# Nanobody design against the bacterial UPF0178 protein D1F64_03540

Target, UPF0178 protein D1F64_03540: MTEIFVDADACPVKDEVVRVGERHGLVMHFVSNQWMRLDDSPLVKRVIVPDGPDMADDWIVEHIAGADVAITTDIPLAARCMEKAARVLGPTGKPFTEDSIGMALAMRELHQQLRDSGEMMGGNRGFTRQDRSRFLSALENMVQAAKRG

Starting nanobody (VHH): DVQLVESGGGSVQAGGSLRLSCAASGKIYSLYTLGWFRQAPGKEREGVAAGPTGYPHKYYADSVKGRFTVSLDNAENTVYLQMNSLKPEDTALYYCAAANFIIVGFPKPELYDYWGQGTQVTVSS

The predicted pose of the binder on its target:
Amino acid sequence: MTEIFVDADACPVKDEVVRVGERHGLVMHFVSNQWMRLDDSPLVKRVIVPDGPDMADDWIVEHIAGADVAITTDIPLAARCMEKAARVLGPTGKPFTEDSIGMALAMRELHQQLRDSGEMMGGNRGFTRQDRSRFLSALENMVQAAKRG
Amino acid sequence: DVQLVESGGGSVQAGGSLRLSCAASGKIYSLYTLGWFRQAPGKEREGVAAGPTGYPHKYYADSVKGRFTVSLDNAENTVYLQMNSLKPEDTALYYCAAANFIIVGFPKPELYDYWGQGTQVTVSS
């Protein structure tokens, strides 16, 4: 049965995930090293991991399976989840694919080099209402596809 | 409301074994982590062993690793602590605790919502 795994650190779409997950009767794991205020739904599982690099990522990868969906902006986590045959969706509503992972890793490496050099100062636009609407539609489509196999 | 009731405490010689049980009742469908804590006289309550109910990995204090095993019986809503190779230093009041979070890592008492009244374990030399 499809379950949803959310990298909840700085996730702007927790409410949207809950809405879709509850409509489909899906268990949702929200994973963070910090306490989270979320609904007391039996489908909503709050997972508190220890502080440290990759603790939430490692937990998600350990538990995710091919019928599941992951929500994250973390490109290495997305790649690891896809290696487990899971589907991965970003909070702006863009699914990760093998091609988009390659592009995203290249962009991540470039941004890291620019930050190390001091030439780039966080150029991402803010999270918009259109991003929320796109995310809801994309998650619905992805959940339907995951349930079919 | 959730109630936790411990049993299985008692006195044993060093090197012996005991098995503690904790039965959960009430609104137990929201319990995601179960664990054991202990408190020796004059000391603070410390984590012993714990784990989330739906996941196989368990976490142990270094002082008990390899000697104690925590396990869960979901059908009976019961958590167990098998204590082997007991030492006088293990003498304490042992508490069962539960939380409505899946807690990964070593049990910290401030993360647990529900507590039993405790069962005494005494290990003599």

The site on the target comprised strand residues H29 and K45 to V49, loop residues W35 and P50, and helical residues W59, E62 and H63. Numbering runs sequentially along each chain and follows no antibody scheme. All structures and binding effects here, however plausible, were computed and not measured. Each mutant carried one nanobody mutation and was compared with the parent, the best design at that point.

1. Y to F at position 55, in CDR2, came out far behind in the prediction. The tyrosine had hydrogen-bonded to target H29 and rested against target W59 and H63. Phenylalanine kept the ring, yet the mutant could not be placed reliably on the target, suggesting that the hydroxyl mattered.

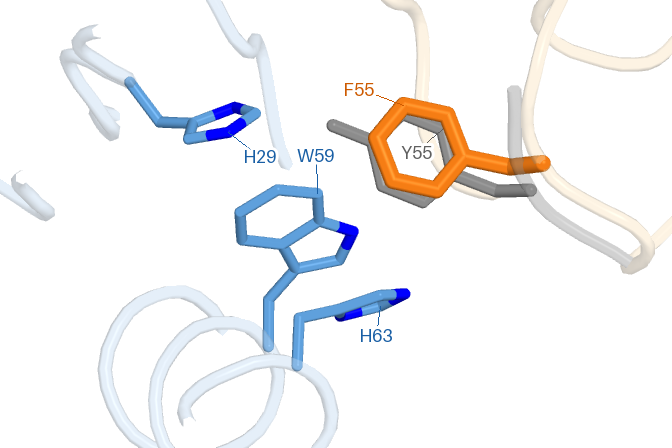
Y to F at position 55, with the old side chain gray, the new one orange, and target H29, W59 and H63 blue. Only one of the repeated predictions is pictured each time, with dashes for its possible hydrogen bonds; only those that persist from model to model count as bonds in the text.

2. Y to V at position 55 was predicted to impair binding severely. No dependable model of the complex emerged. A short, branched side chain probably could not span the distance to target W59 and H63, and it offered H29 no polar partner.

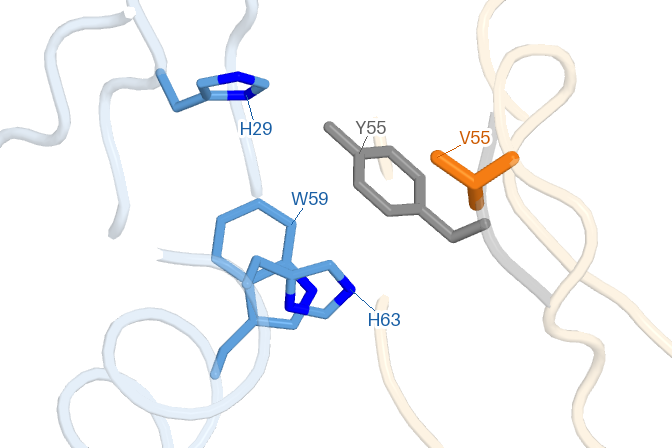
Y to V at position 55, with target H29, W59 and H63.

3. With Y to K at position 55, predicted affinity was much lower. The binding geometry was again uncertain. Lysine is long and can donate hydrogen bonds, but a flexible, charged chain was apparently no substitute for a rigid ring with a polar tip.

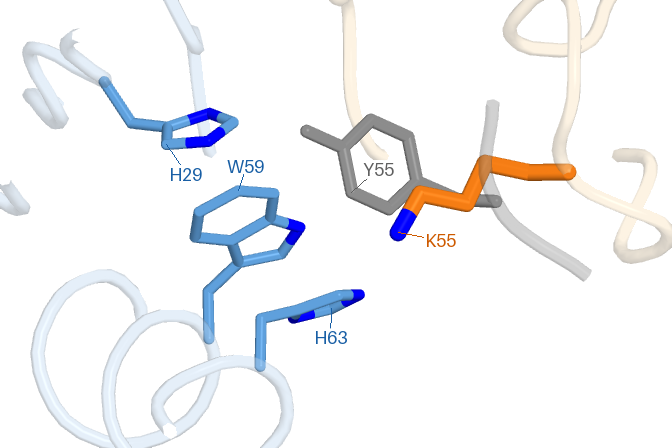
Y to K at position 55, beside target H29, W59 and H63.

4. N to K at position 100, in CDR3, left predicted binding about the same, and the parent was retained. Both side chains only grazed target R46, which may explain why the added length and charge made little difference.

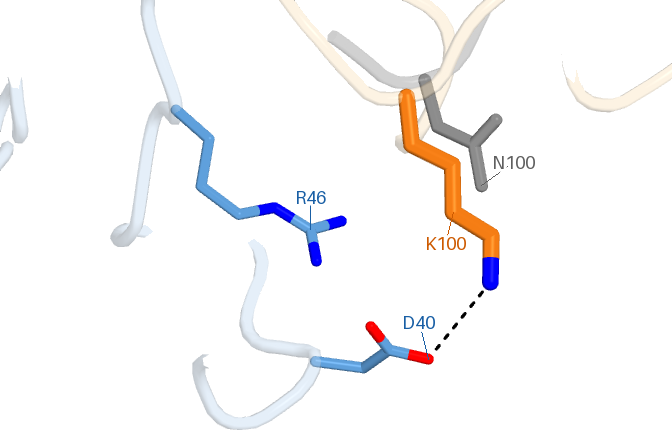
N to K at position 100, with target D40 and R46.

5. I to V at position 103, in CDR3, was expected to give a weaker binder. The isoleucine had made only glancing contact with target I48, and the mutant had no trustworthy placement. So marginal a contact did not explain the cost of removing a methyl group.

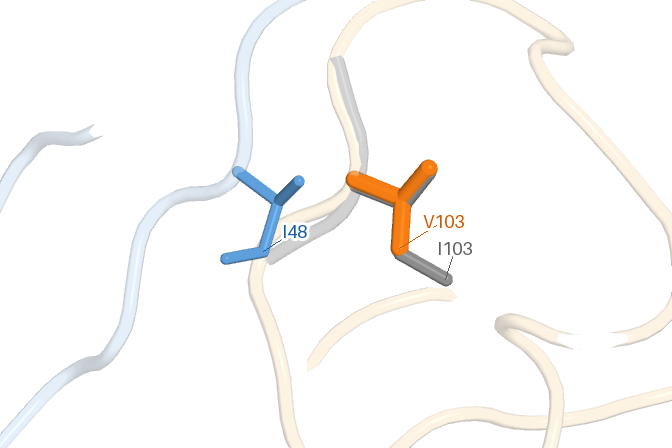
I to V at position 103, with target I48.

6. After Y to I at position 55, the modelled interaction got much weaker. The mutant found no convincing position on the target. Hydrophobic bulk alone seemed unable to replace the tyrosine's contacts with target H29, W59 and H63.

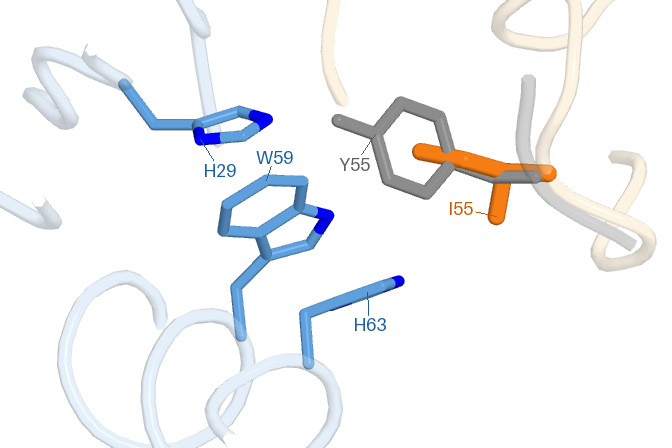
Y to I at position 55, laid onto the parent's pose, with target H29, W59 and H63.

7. F to D at position 101, in CDR3, came out far ahead in the prediction, and this mutant became the parent. Phenylalanine had lain against target W35, R46 and I48. Aspartate gave up the packing with W35 and I48 but stayed against R46 and formed a salt bridge with it. Pairing with the arginine's positive charge was apparently worth more than the broader hydrophobic contact.

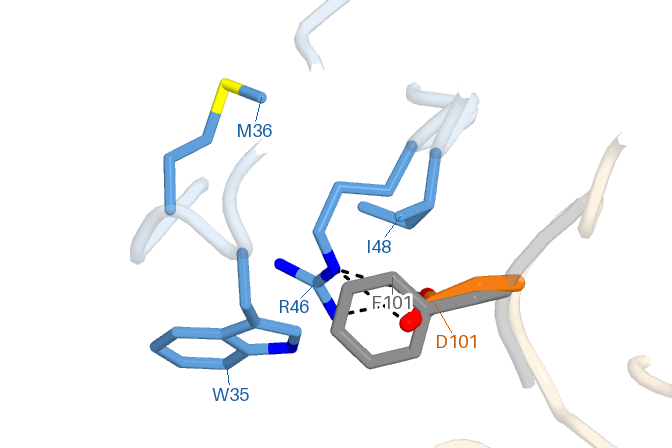
F to D at position 101, with target W35, M36, R46 and I48.

8. G to D at position 105, in CDR3, was predicted to impair binding. Glycine had just brushed target P50, whereas aspartate contacted V49 and P50 and made a main-chain hydrogen bond with target I48. Binder D101 also gained a hydrogen bond to target W35, and binder I103 settled against I48. These gains did not account for the result; lost glycine flexibility or partial burial of a charge may have outweighed them.

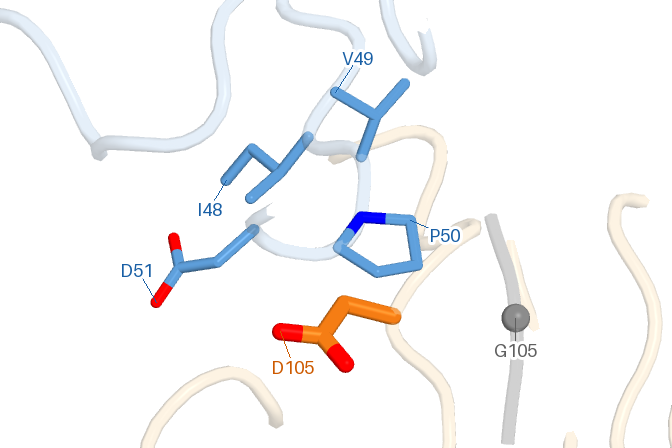
G to D at position 105, with target I48, V49, P50 and D51.

9. Predicted affinity was lower with D to Q at position 101. Glutamine lay against target R46 and I48, but its neutral amide could not keep the salt bridge. This pointed to negative charge, more than polarity alone, as the aspartate's advantage.

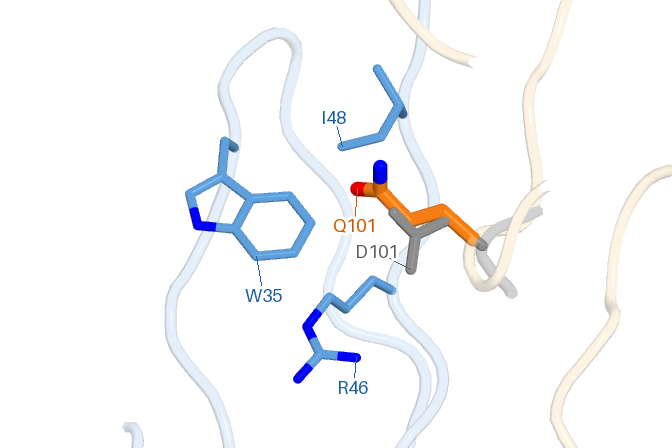
D to Q at position 101, with target W35, R46 and I48.

10. D to R at position 101 was expected to make a far weaker binder. The complex could not be modelled with confidence. The mutation replaced the salt-bridge partner of target R46 with another arginine, so charge repulsion was a likely cause.

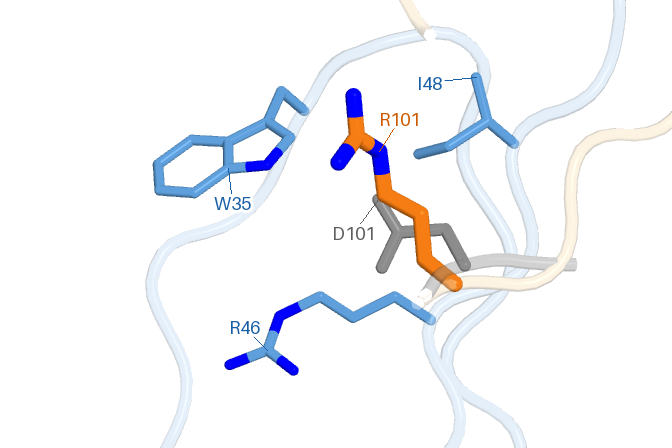
D to R at position 101, beside target W35, R46 and I48.

11. D to K at position 101 fell far behind the parent in the prediction. Lysine touched target R46 and I48 without a salt bridge, and binder Y32 lost its hydrogen bond to target K45. As with arginine, a positive charge appeared to suit this spot poorly.

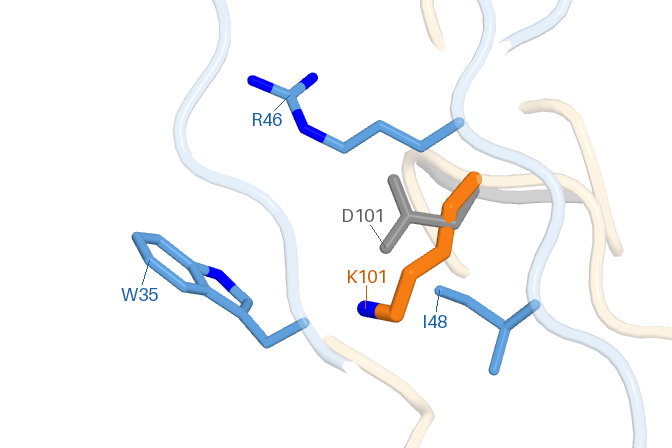
D to K at position 101, with target W35, R46 and I48.

12. Y to Q at position 32, in CDR1, was predicted to improve binding and was carried forward alongside D101. Tyrosine had leaned on target K45 and hydrogen-bonded to it, while glutamine scarcely reached it. The contacts offered no explanation for the gain, though they suggested that this hold on K45 was dispensable.

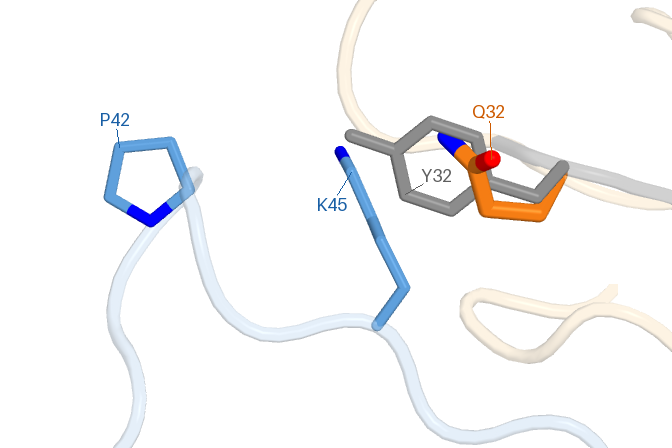
Y to Q at position 32, with target P42 and K45.

13. With P to L at position 52, in CDR2, the modelled interaction got stronger, making this mutant the new parent. Proline had made no consistent contact, but leucine sat against target W59. Binder H57 and I102 also came to rest on W59, and H57 gained a hydrogen bond to target E62. Leucine plausibly completed a hydrophobic cluster around the tryptophan, and removing proline may have let the loop adjust.

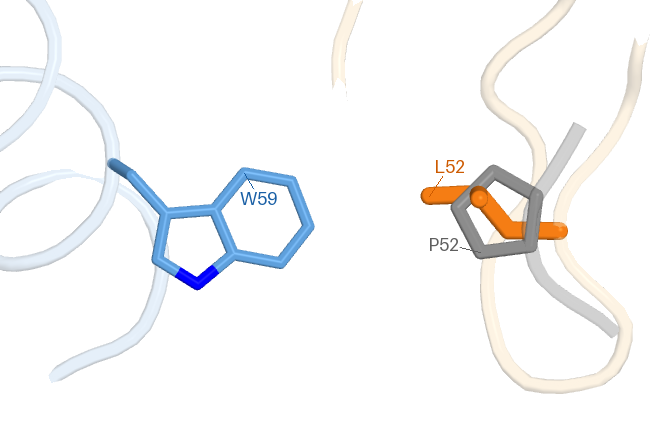
P to L at position 52, with target W59.

14. V to P at position 104, in CDR3, lowered predicted affinity. Valine had made a main-chain hydrogen bond with target I48 and contacted I48, V49, P50 and W59. Proline touched target V47, V49 and W59 but, having no backbone NH, lacked that bond. This loss probably outweighed the new contacts of binder H57 with target H63 and binder D101 with target I48.

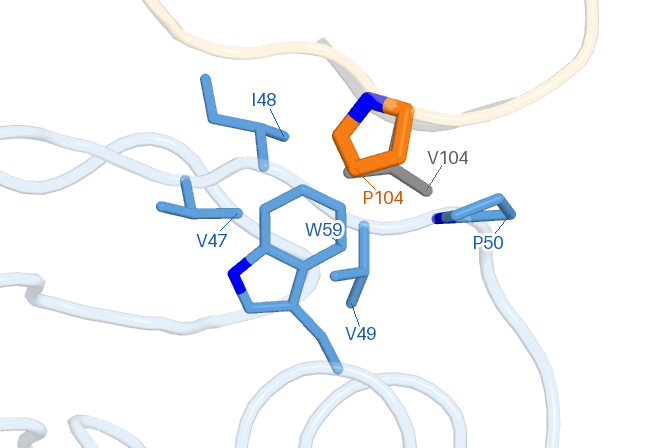
V to P at position 104, with target V47, I48, V49, P50 and W59.

15. G to E at position 105 was predicted to impair binding greatly. Glutamate pressed against target P50, which glycine had only skimmed, so lost contact was not the explanation. As with aspartate, the cause could have been added bulk, negative charge or reduced backbone freedom.

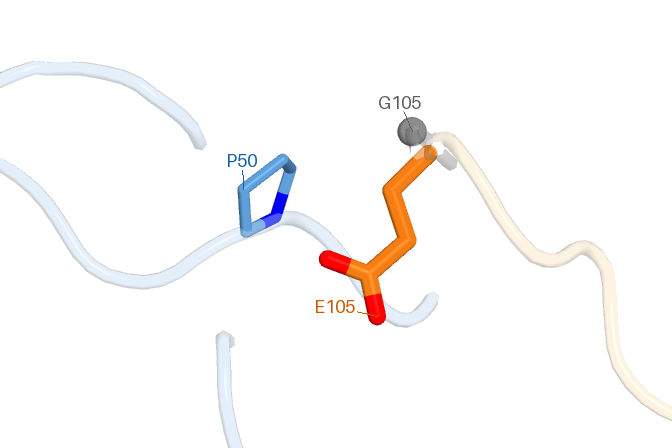
G to E at position 105, with target P50.

16. I to F at position 102, in CDR3, made the modelled interaction much weaker. The backbone hydrogen bonds with target R46 and I48 survived, as did contact with V47, but the side chain now met target K45 instead of W59. Binder I103 gained contact with target I48, while binder H57 lost its hold on target W59 and E62. The larger ring seemed to fit poorly into the cluster around W59, unsettling CDR2.

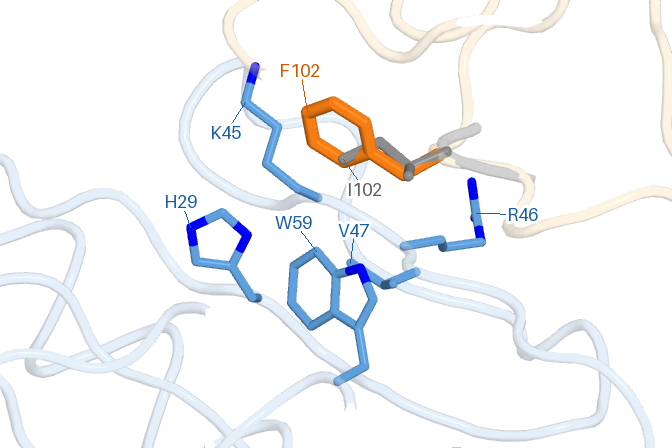
I to F at position 102, with target H29, K45, R46, V47 and W59.

17. Y to S at position 55 came out far behind in the prediction. In this parent, tyrosine lay against target W59 and H63, without the earlier bond to H29. Serine made no lasting contact; binder L52 and H57 also left W59, and H57 lost its bond to target E62. Taken with the other substitutions here, this suggested that neither a ring nor a hydroxyl sufficed alone.

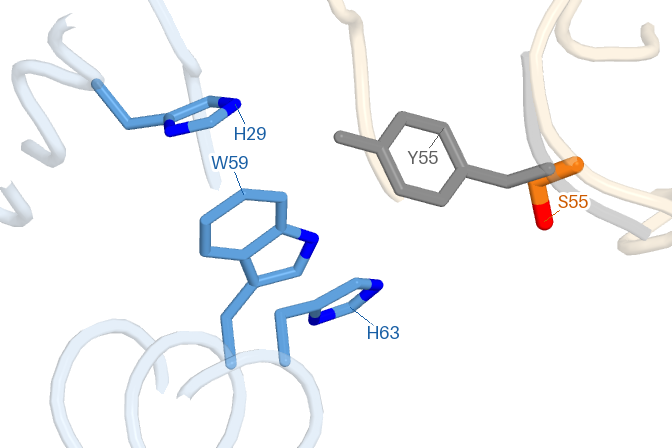
Y to S at position 55, with target H29, W59 and H63.

The best design overall was mutant 13, which combined F to D at position 101, Y to Q at position 32 and P to L at position 52. Its predicted affinity was far higher than that of the starting nanobody, and its interface was modelled with confidence.

Final design: DVQLVESGGGSVQAGGSLRLSCAASGKIYSLQTLGWFRQAPGKEREGVAAGLTGYPHKYYADSVKGRFTVSLDNAENTVYLQMNSLKPEDTALYYCAAANDIIVGFPKPELYDYWGQGTQVTVSS

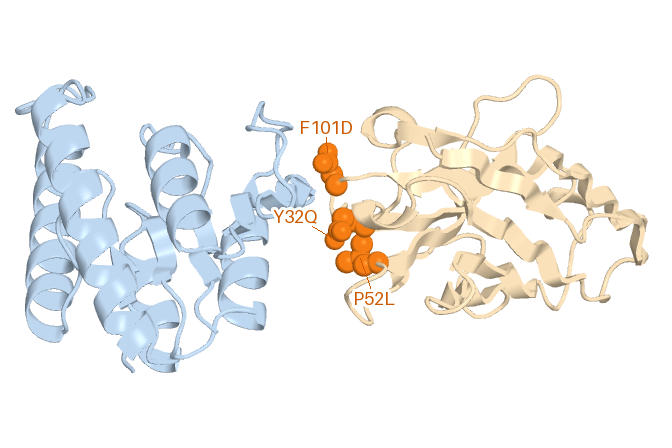
The final complex, with the target pale blue, the nanobody pale orange and the side chains that differ from the start as orange spheres.

Against this target, the predictions favored a CDR3 that paired with the target strand, using the backbone of I102 to bond with target R46 and I48, and that of V104 to bond with I48. Binder L111 also rested on I48. Position 101 did best with a negative charge: in the final model, aspartate formed a salt bridge with target R46 and a hydrogen bond to target W35.

They also favored enclosing target W59 with the binder's aliphatic L52, I102 and V104 and the rings of its Y55 and H57. Binder Y55 additionally reached target H63, and binder H57 hydrogen-bonded to target E62. At the margins, glutamine was preferred to tyrosine at position 32 and isoleucine to valine at 103, while 100 tolerated lysine. The predictions argued against every tested replacement of Y55, a positive charge at 101, phenylalanine at 102, proline at 104 and an acidic residue in place of G105, even where the mutation added contacts.